# Reading a minibinder interface on a HigA antidote protein

The starting design is a 64-residue minibinder that rests its second and third helices against a bacterial addiction module antidote protein of the HigA family.

Starting design: MSDEEALQVFKKMIREVYKELGPPSASQVYRAFDKNTDKYGFTAEMFHPFRDALKIVKEELANQ

Target: MRTRSSSVTTTESGVRRMSIPNTLPIERPPIHPGEILREDFLPDYGLTATALAEAVGVSRQSINELLRERRAVSPEMALRLGKVFGMSAEFWLNLQRSVDLWVAARGLERELAGIRPVEVA

Folding the sequences together gives this model.
Amino acid sequence: MRTRSSSVTTTESGVRRMSIPNTLPIERPPIHPGEILREDFLPDYGLTATALAEAVGVSRQSINELLRERRAVSPEMALRLGKVFGMSAEFWLNLQRSVDLWVAARGLERELAGIRPVEVA
Amino acid sequence: MSDEEALQVFKKMIREVYKELGPPSASQVYRAFDKNTDKYGFTAEMFHPFRDALKIVKEELANQ
Repeated sequence: MRTRSSSVTTTESGVRRMSIPNTLPIERPPIHPGEILREDFLPDYGLTATALAEAVGVSRQSINELLRERRAVSPEMALRLGKVFGMSAEFWLNLQRSVDLWVAARGLERELAGIRPVEVA
Repeated sequence: MSDEEALQVFKKMIREVYKELGPPSASQVYRAFDKNTDKYGFTAEMFHPFRDALKIVKEELANQ
């Protein structure tokens, strides 16, 4: 009489090959907060870059870099923009977060494809 | 939410803002959404369908 079975169960390897979908979260690049300022806020308020810089209390160069989408919105800038336009800092930071994640994901695509989820206990 | 689902939701919300403010500028719509995030559920990844919806609603109202 056999008292136990010691059969080895073969794990289907196809599950692991299919564990990483190769899709990006967004087909279009997210909209940089500098574009929103440049196209949607400055015209509505009749503001020049110089006037915006004076209103937020930063250099014109910092504002120009932001409007050219070459500078990120920091938490400090988001607070300043929020005060100037009567909006939350979170409005500006959420736009910046989408840009930052999109840029990082594109730059890390190969590395992320090799990372596997850990199991939850 | 899909881009198409987001587009329809934003069109409805923008029409509500239009009823309260008259023909809104883009900044007035952004301010309304920011002020009422709990009501509208706005997220930054939805900005493309949001801007598309704003353009569509403004054209619809201009053609009344």

On binder helix 2, Y30 lies against target I36, D40, F41 and F91, with binder S27 reaching target D44 on one side and binder D34 reaching target S88 on the other. On helix 3, binder F47 meets a hydrophobic patch, while binder R51 forms salt bridges with target E35 and D40. Every structure and every effect on binding described here is computed, not measured. Each mutant is made from, and compared with, the current lead, the best design up to that point.

## H48->W

Problem: Binder H48, on helix 3, touches target R28 and I31 and hydrogen-bonds to the backbone of target P29. Is H48->W likely to strengthen binding?

Solution: No, it is predicted to be neutral, and the starting design stays. Tryptophan spreads along the target loop from R28 to I31 but loses the hydrogen bond, so the two effects may cancel.

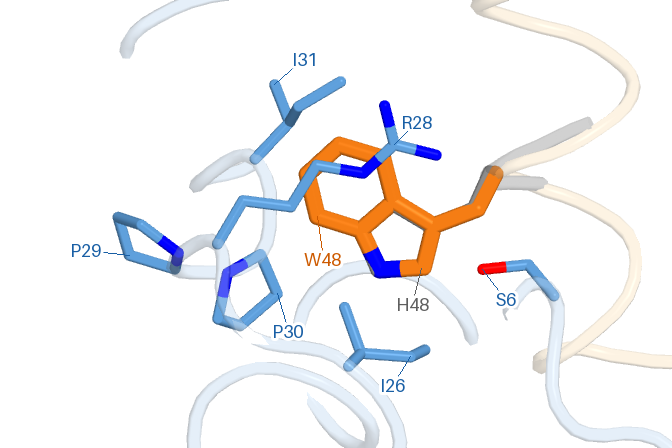
H48->W beside target R28, P29, P30 and I31, with the old binder overlaid on the new pose, the old side chain gray, the new one orange and target residues blue. These views use one predicted model apiece and draw its polar contacts as dashes; the discussion ignores those that don't recur across predictions.

## S27->V

Problem: Binder S27 sits against target F41 and D44, hydrogen-bonding to D44 through both side chain and backbone. Is S27->V tolerated without loss of affinity?

Solution: Yes, and predicted affinity even improves, making this mutant the current lead. Valine keeps the backbone bond and the packing, and also reaches target Y45. A site flanked by aromatic rings probably gains more from a nonpolar side chain than from a hydroxyl.

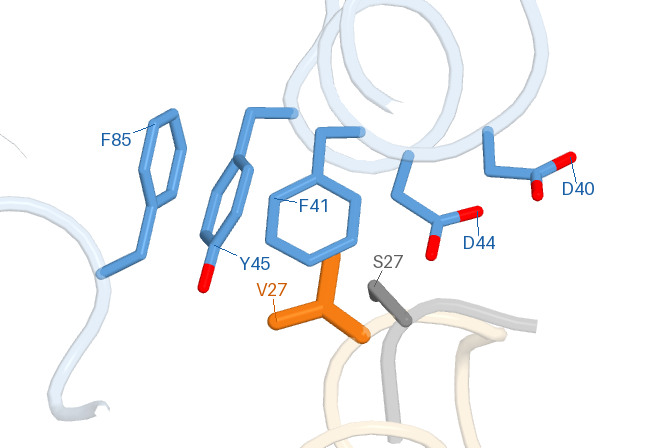
S27->V among target D40, F41, D44, Y45 and F85.

## G41->I

Problem: Binder G41 lies in the loop between helices 2 and 3, with no lasting target contact. What is the verdict on G41->I?

Solution: Detrimental to predicted binding, so it is dropped. Isoleucine finds target R17, and the binder shifts position. Glycine allows backbone shapes that a branched residue resists, which may matter more here than an added contact.

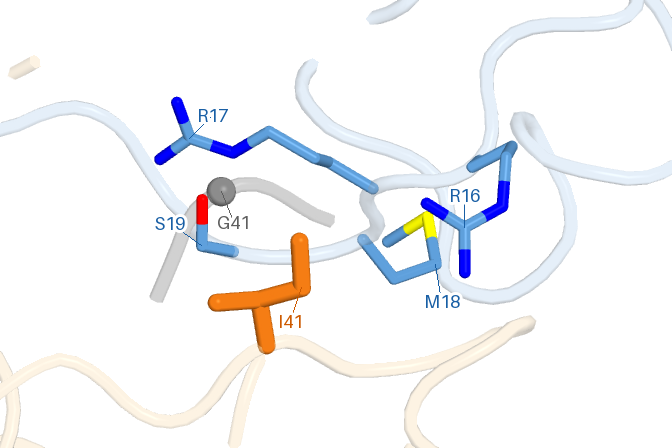
G41->I near target R16, R17, M18 and S19, with the old binder overlaid on the new pose.

## S25->P/H48->Y

Problem: Binder S25, just before helix 2, touches target D44, while binder H48 meets target R28, P29 and I31. How is the thermodynamic favorability of binding affected by S25->P/H48->Y?

Solution: It is predicted to fall sharply, and the pair is rejected. Proline still touches D44, and tyrosine keeps the P29 backbone bond while adding target P30. However, binder V27 loses its packing against target D44, and binder D52 its salt bridge to target R28. Proline may disturb the entry to helix 2, but this mutant alone cannot separate the replacements.

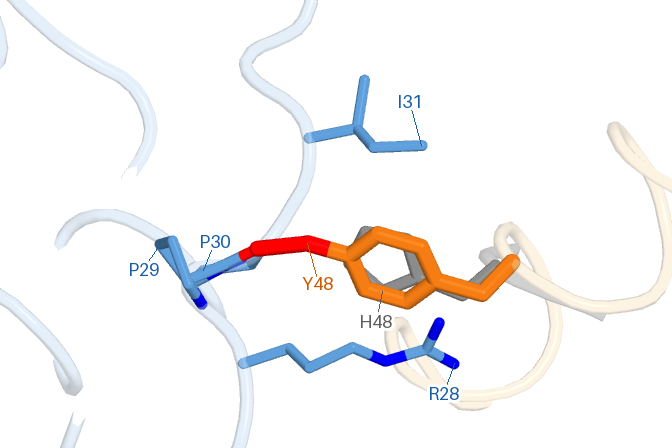
H48->Y beside target R28, P29, P30 and I31.

## M46->A

Problem: Binder M46, on helix 3, has no stable hold on the target. Would swapping the current lead for the M46->A mutant improve our hit?

Solution: No, it is a lateral change in predicted binding, so methionine stays. Alanine makes no stable contact either. Neighboring binder residues F42 and F47 gain some packing, with no evident benefit.

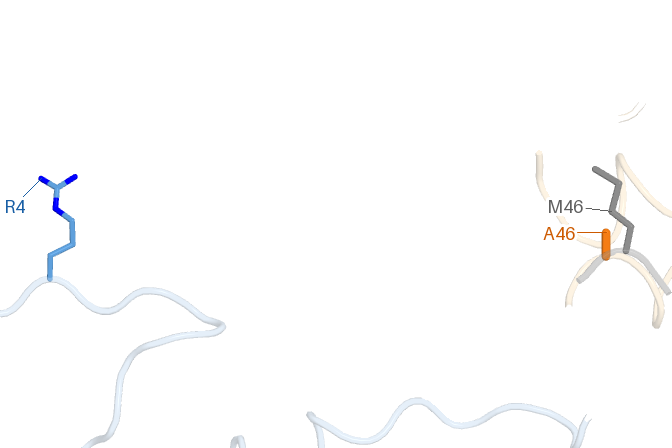
M46->A with target R4.

## R31->K

Problem: Binder R31, on helix 2, lies against target M87 and hydrogen-bonds to target Y45 and the F85 backbone. What is the binding outcome of R31->K?

Solution: No meaningful shift is predicted, and arginine remains. Lysine preserves the F85 bond and M87 packing but lets go of Y45, suggesting that the Y45 bond is dispensable.

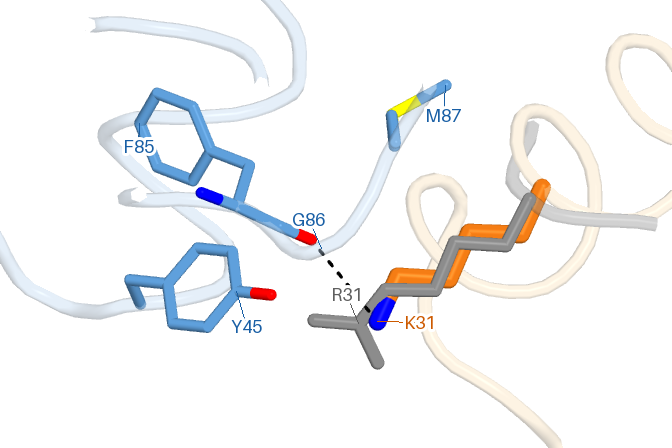
R31->K near target Y45, F85, G86 and M87.

## R31->L/D34->F

Problem: Binder R31 hydrogen-bonds to target Y45 and F85, and binder D34 to the backbone and side chain of target S88. Both touch target M87, and D34 also meets target F91. Is R31->L/D34->F likely to strengthen binding?

Solution: No, it is predicted to weaken it, and neither replacement is kept. The packing survives, but the hydrogen bonds vanish and the binder moves. This target loop probably needs polar partners, although the share of each replacement is unknown.

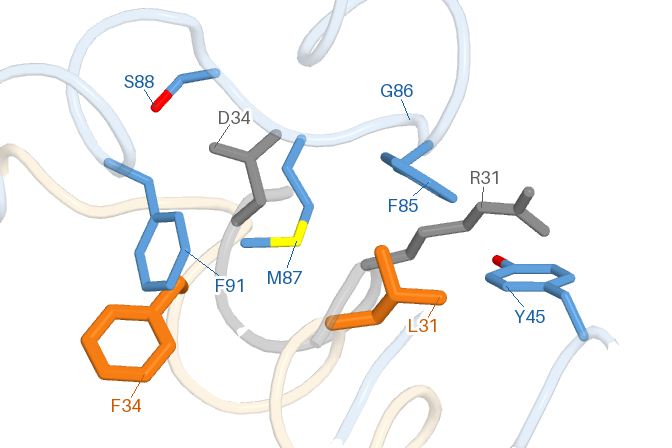
R31->L/D34->F with target Y45, F85, G86, M87, S88 and F91.

## E45->D

Problem: Binder E45, on helix 3, has no consistent target partner in the current lead. Is E45->D tolerated without loss of affinity?

Solution: Yes, with modelled affinity about unchanged, so the current lead stands. The binder settles differently, but aspartate also finds no partner. Shortening an unengaged side chain while keeping its charge presumably matters little.

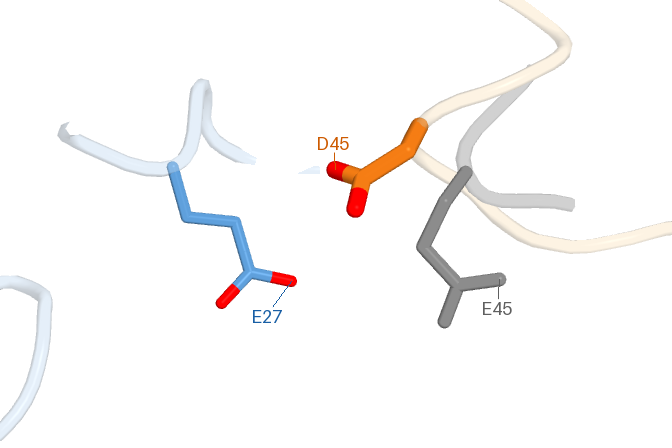
E45->D with target E27, the old binder overlaid on the new pose.

## F33->M/D52->E

Problem: Binder F33, on helix 2, only grazes target F91, and binder D52, on helix 3, forms a salt bridge with target R28. What is the verdict on F33->M/D52->E?

Solution: Detrimental in the prediction, and the pair is set aside. Neither new residue holds a target contact, the binder shifts, and R28 pairs with binder D3 instead. The phenyl ring may help brace the binder's helices, though either replacement could be responsible.

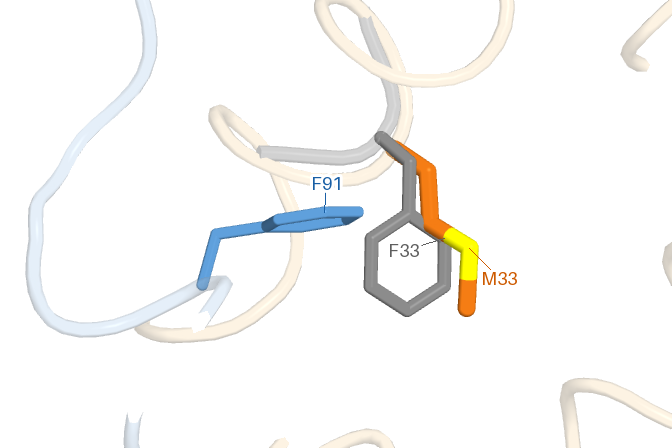
F33->M near target F91.

## Y30->I

Problem: Binder Y30 nestles among target I36, D40, F41 and F91 and hydrogen-bonds to D40. How does Y30->I affect the thermodynamic favorability of binding?

Solution: Computed favorability goes down, so tyrosine stays. Isoleucine loses the I36 contact and the D40 hydrogen bond. Tyrosine probably suits this site because its ring covers nonpolar surface while its hydroxyl satisfies the neighboring acid.

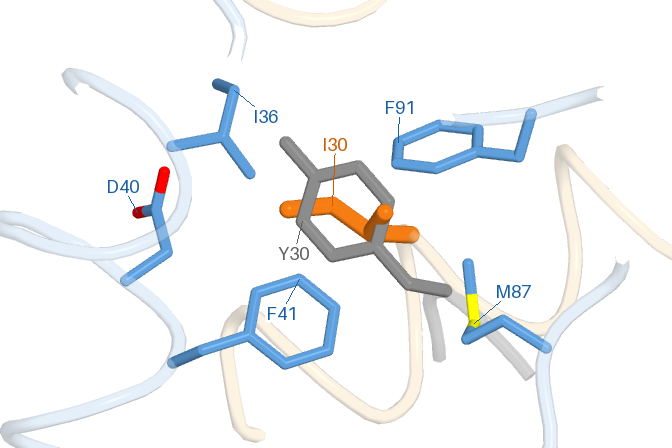
Y30->I among target I36, D40, F41, M87 and F91.

## D52->L

Problem: Binder D52 pairs its negative charge with target R28. Would trading the current lead for the D52->L mutant improve our hit?

Solution: No, the prediction is a sideways move, and it is not adopted. Leucine makes no lasting contact, while binder D3 takes over the salt bridge, perhaps compensating. Losing the D52 bridge therefore seems insufficient to explain the F33->M/D52->E result.

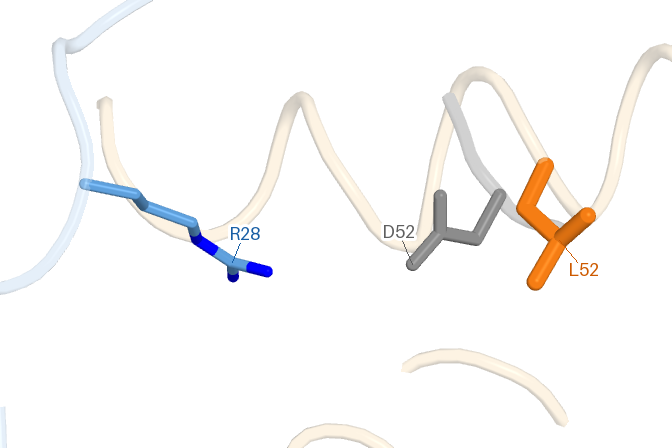
D52->L near target R28.

## F47->M

Problem: In the current lead, binder F47 presses against target F91 and L95. What is the binding outcome of F47->M?

Solution: A predicted improvement, and this mutant becomes the current lead. Methionine touches target I31 and I36 as well as F91 and L95. Binder F33 also settles against F91, and binder E45 hydrogen-bonds to target S98. Phenylalanine reaches I31 and I36 in some other mutants without benefit, so the gain may come from a flexible chain letting the whole face seat better.

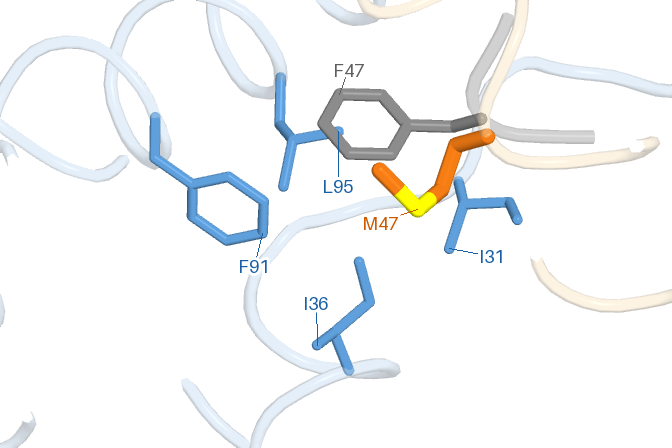
F47->M among target I31, I36, F91 and L95.

## A44->L

Problem: Binder A44, on helix 3, rests against target N94 and L95. Is A44->L likely to strengthen binding?

Solution: No, weaker binding is expected, and alanine is retained. Leucine touches the same residues, but binder F33 loses target F91 and binder E45 loses its bond to target S98. The larger side chain probably props the surfaces apart.

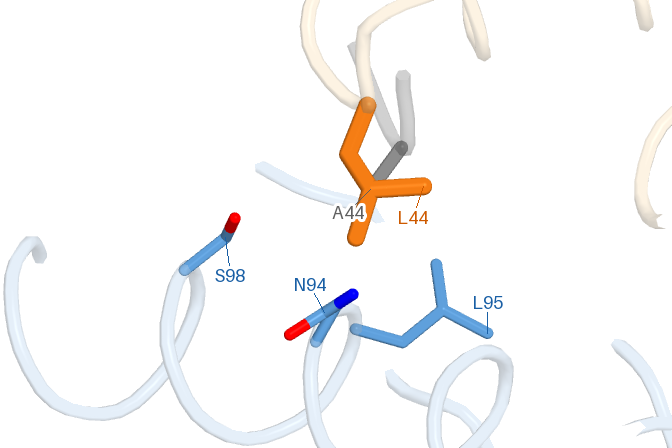
A44->L near target N94, L95 and S98.

## A26->I/T37->A

Problem: On helix 2, binder A26 makes a backbone hydrogen bond to target D44, while binder T37 has no regular target contact. Is A26->I/T37->A tolerated without loss of affinity?

Solution: Yes, and modelled affinity even rises, so both replacements join the current lead. Isoleucine keeps the backbone bond and adds packing against D44, whereas A37 remains unengaged. The extra packing may help, as may alanine's preference for helices, but neither is tested alone.

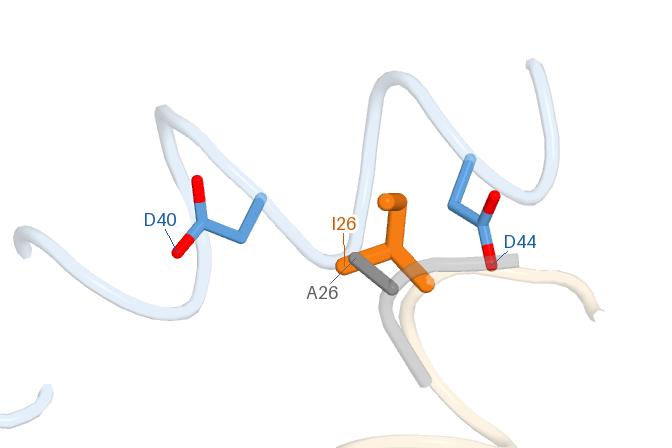
A26->I beside target D40 and D44.

## S25->T

Problem: Binder S25 now hydrogen-bonds to target D44 from its loop. What is the verdict on S25->T?

Solution: Neutral for predicted binding, so serine stays. Threonine offers a hydroxyl too and keeps the bond, and its extra methyl group appears to contribute little.

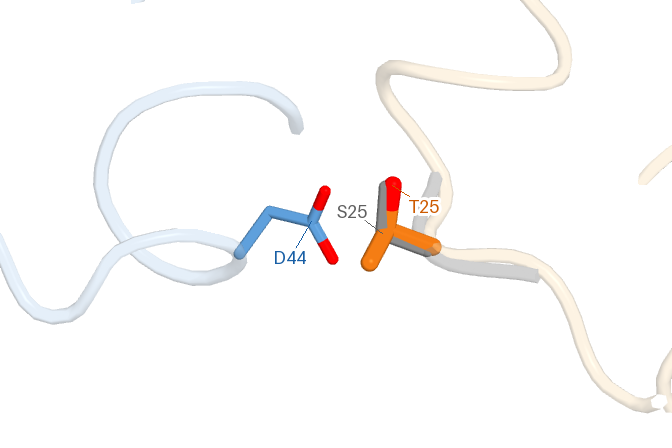
S25->T beside target D44.

## H48->Y

Problem: Binder H48 still lies against target R28 and I31 and bonds to the backbone of target P29. How does H48->Y alone affect the thermodynamic favorability of binding?

Solution: It is essentially unaffected in the prediction, and histidine is kept. Tyrosine reproduces those contacts, while binder D3 replaces binder D52 as the partner of R28. The large loss with S25->P/H48->Y thus probably stems from proline or from the combination, although the current lead has changed since then.

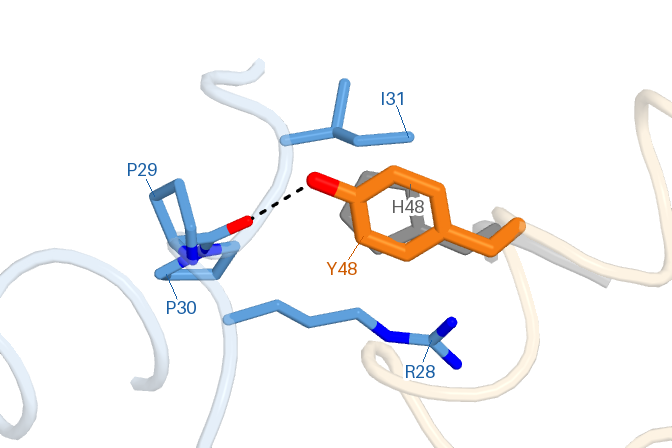
H48->Y alongside target R28, P29, P30 and I31.

## H48->E

Problem: Binder H48 offers the target's R28 to I31 loop a ring and a hydrogen bond. Would swapping the current lead for the H48->E mutant improve our hit?

Solution: No, the computed change is lateral, and the current lead holds. Glutamate trades the packing and hydrogen bond for a salt bridge to R28, while binder D52 loses its own. The charge pairing seems merely to move.

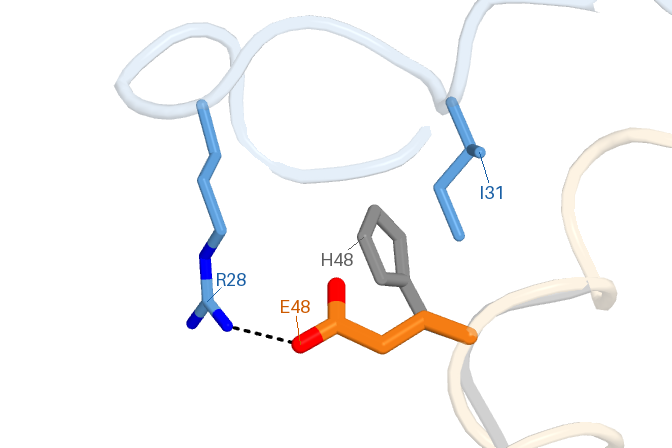
H48->E near target R28 and I31, with the old binder overlaid on the new pose.

## What this target wants from a binder

The best design overall carries A26->I/S27->V/T37->A/F47->M. It is predicted to bind far better than the starting design, with a confidently modelled interface.

Final design: MSDEEALQVFKKMIREVYKELGPPSIVQVYRAFDKNADKYGFTAEMMHPFRDALKIVKEELANQ

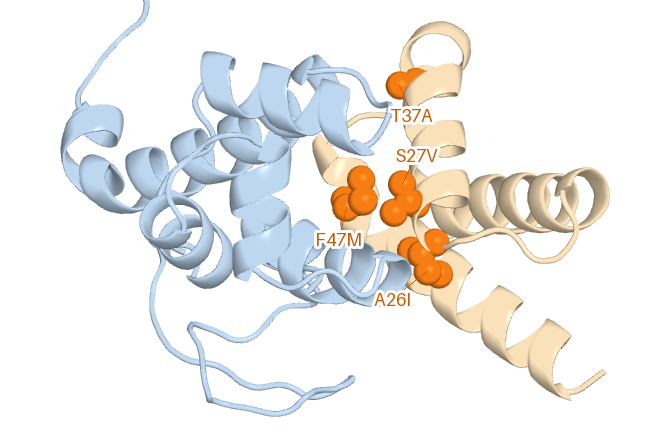
The whole final complex, with the target pale blue, the binder pale orange and side chains that differ from the start as orange spheres.

The predictions favor a closely fitted hydrophobic center. That means valine at binder position 27 against target F41 and Y45, tyrosine at 30 spanning nonpolar surface and target D40, and methionine at 47 among target I31, I36, F91 and L95. Binder position 44 does better small, and isoleucine at 26 with alanine at 37 is favored as a pair.

Around that center, the favored designs keep polar partners: a hydroxyl at binder 25 for target D44, a long basic chain at 31 for the target F85 backbone, and aspartate at 34 for target S88. Binder R51 pairs with target E35 and D40, though it is never varied. Binder positions 45, 46 and 48 tolerate the single replacements tried, and 52 accepts leucine.

The predictions argue against isoleucine at binder 30 or 41 and leucine at 44. With less certainty, because the evidence comes from paired replacements, they also discourage proline at 25, making both 31 and 34 nonpolar, and combining methionine at 33 with glutamate at 52.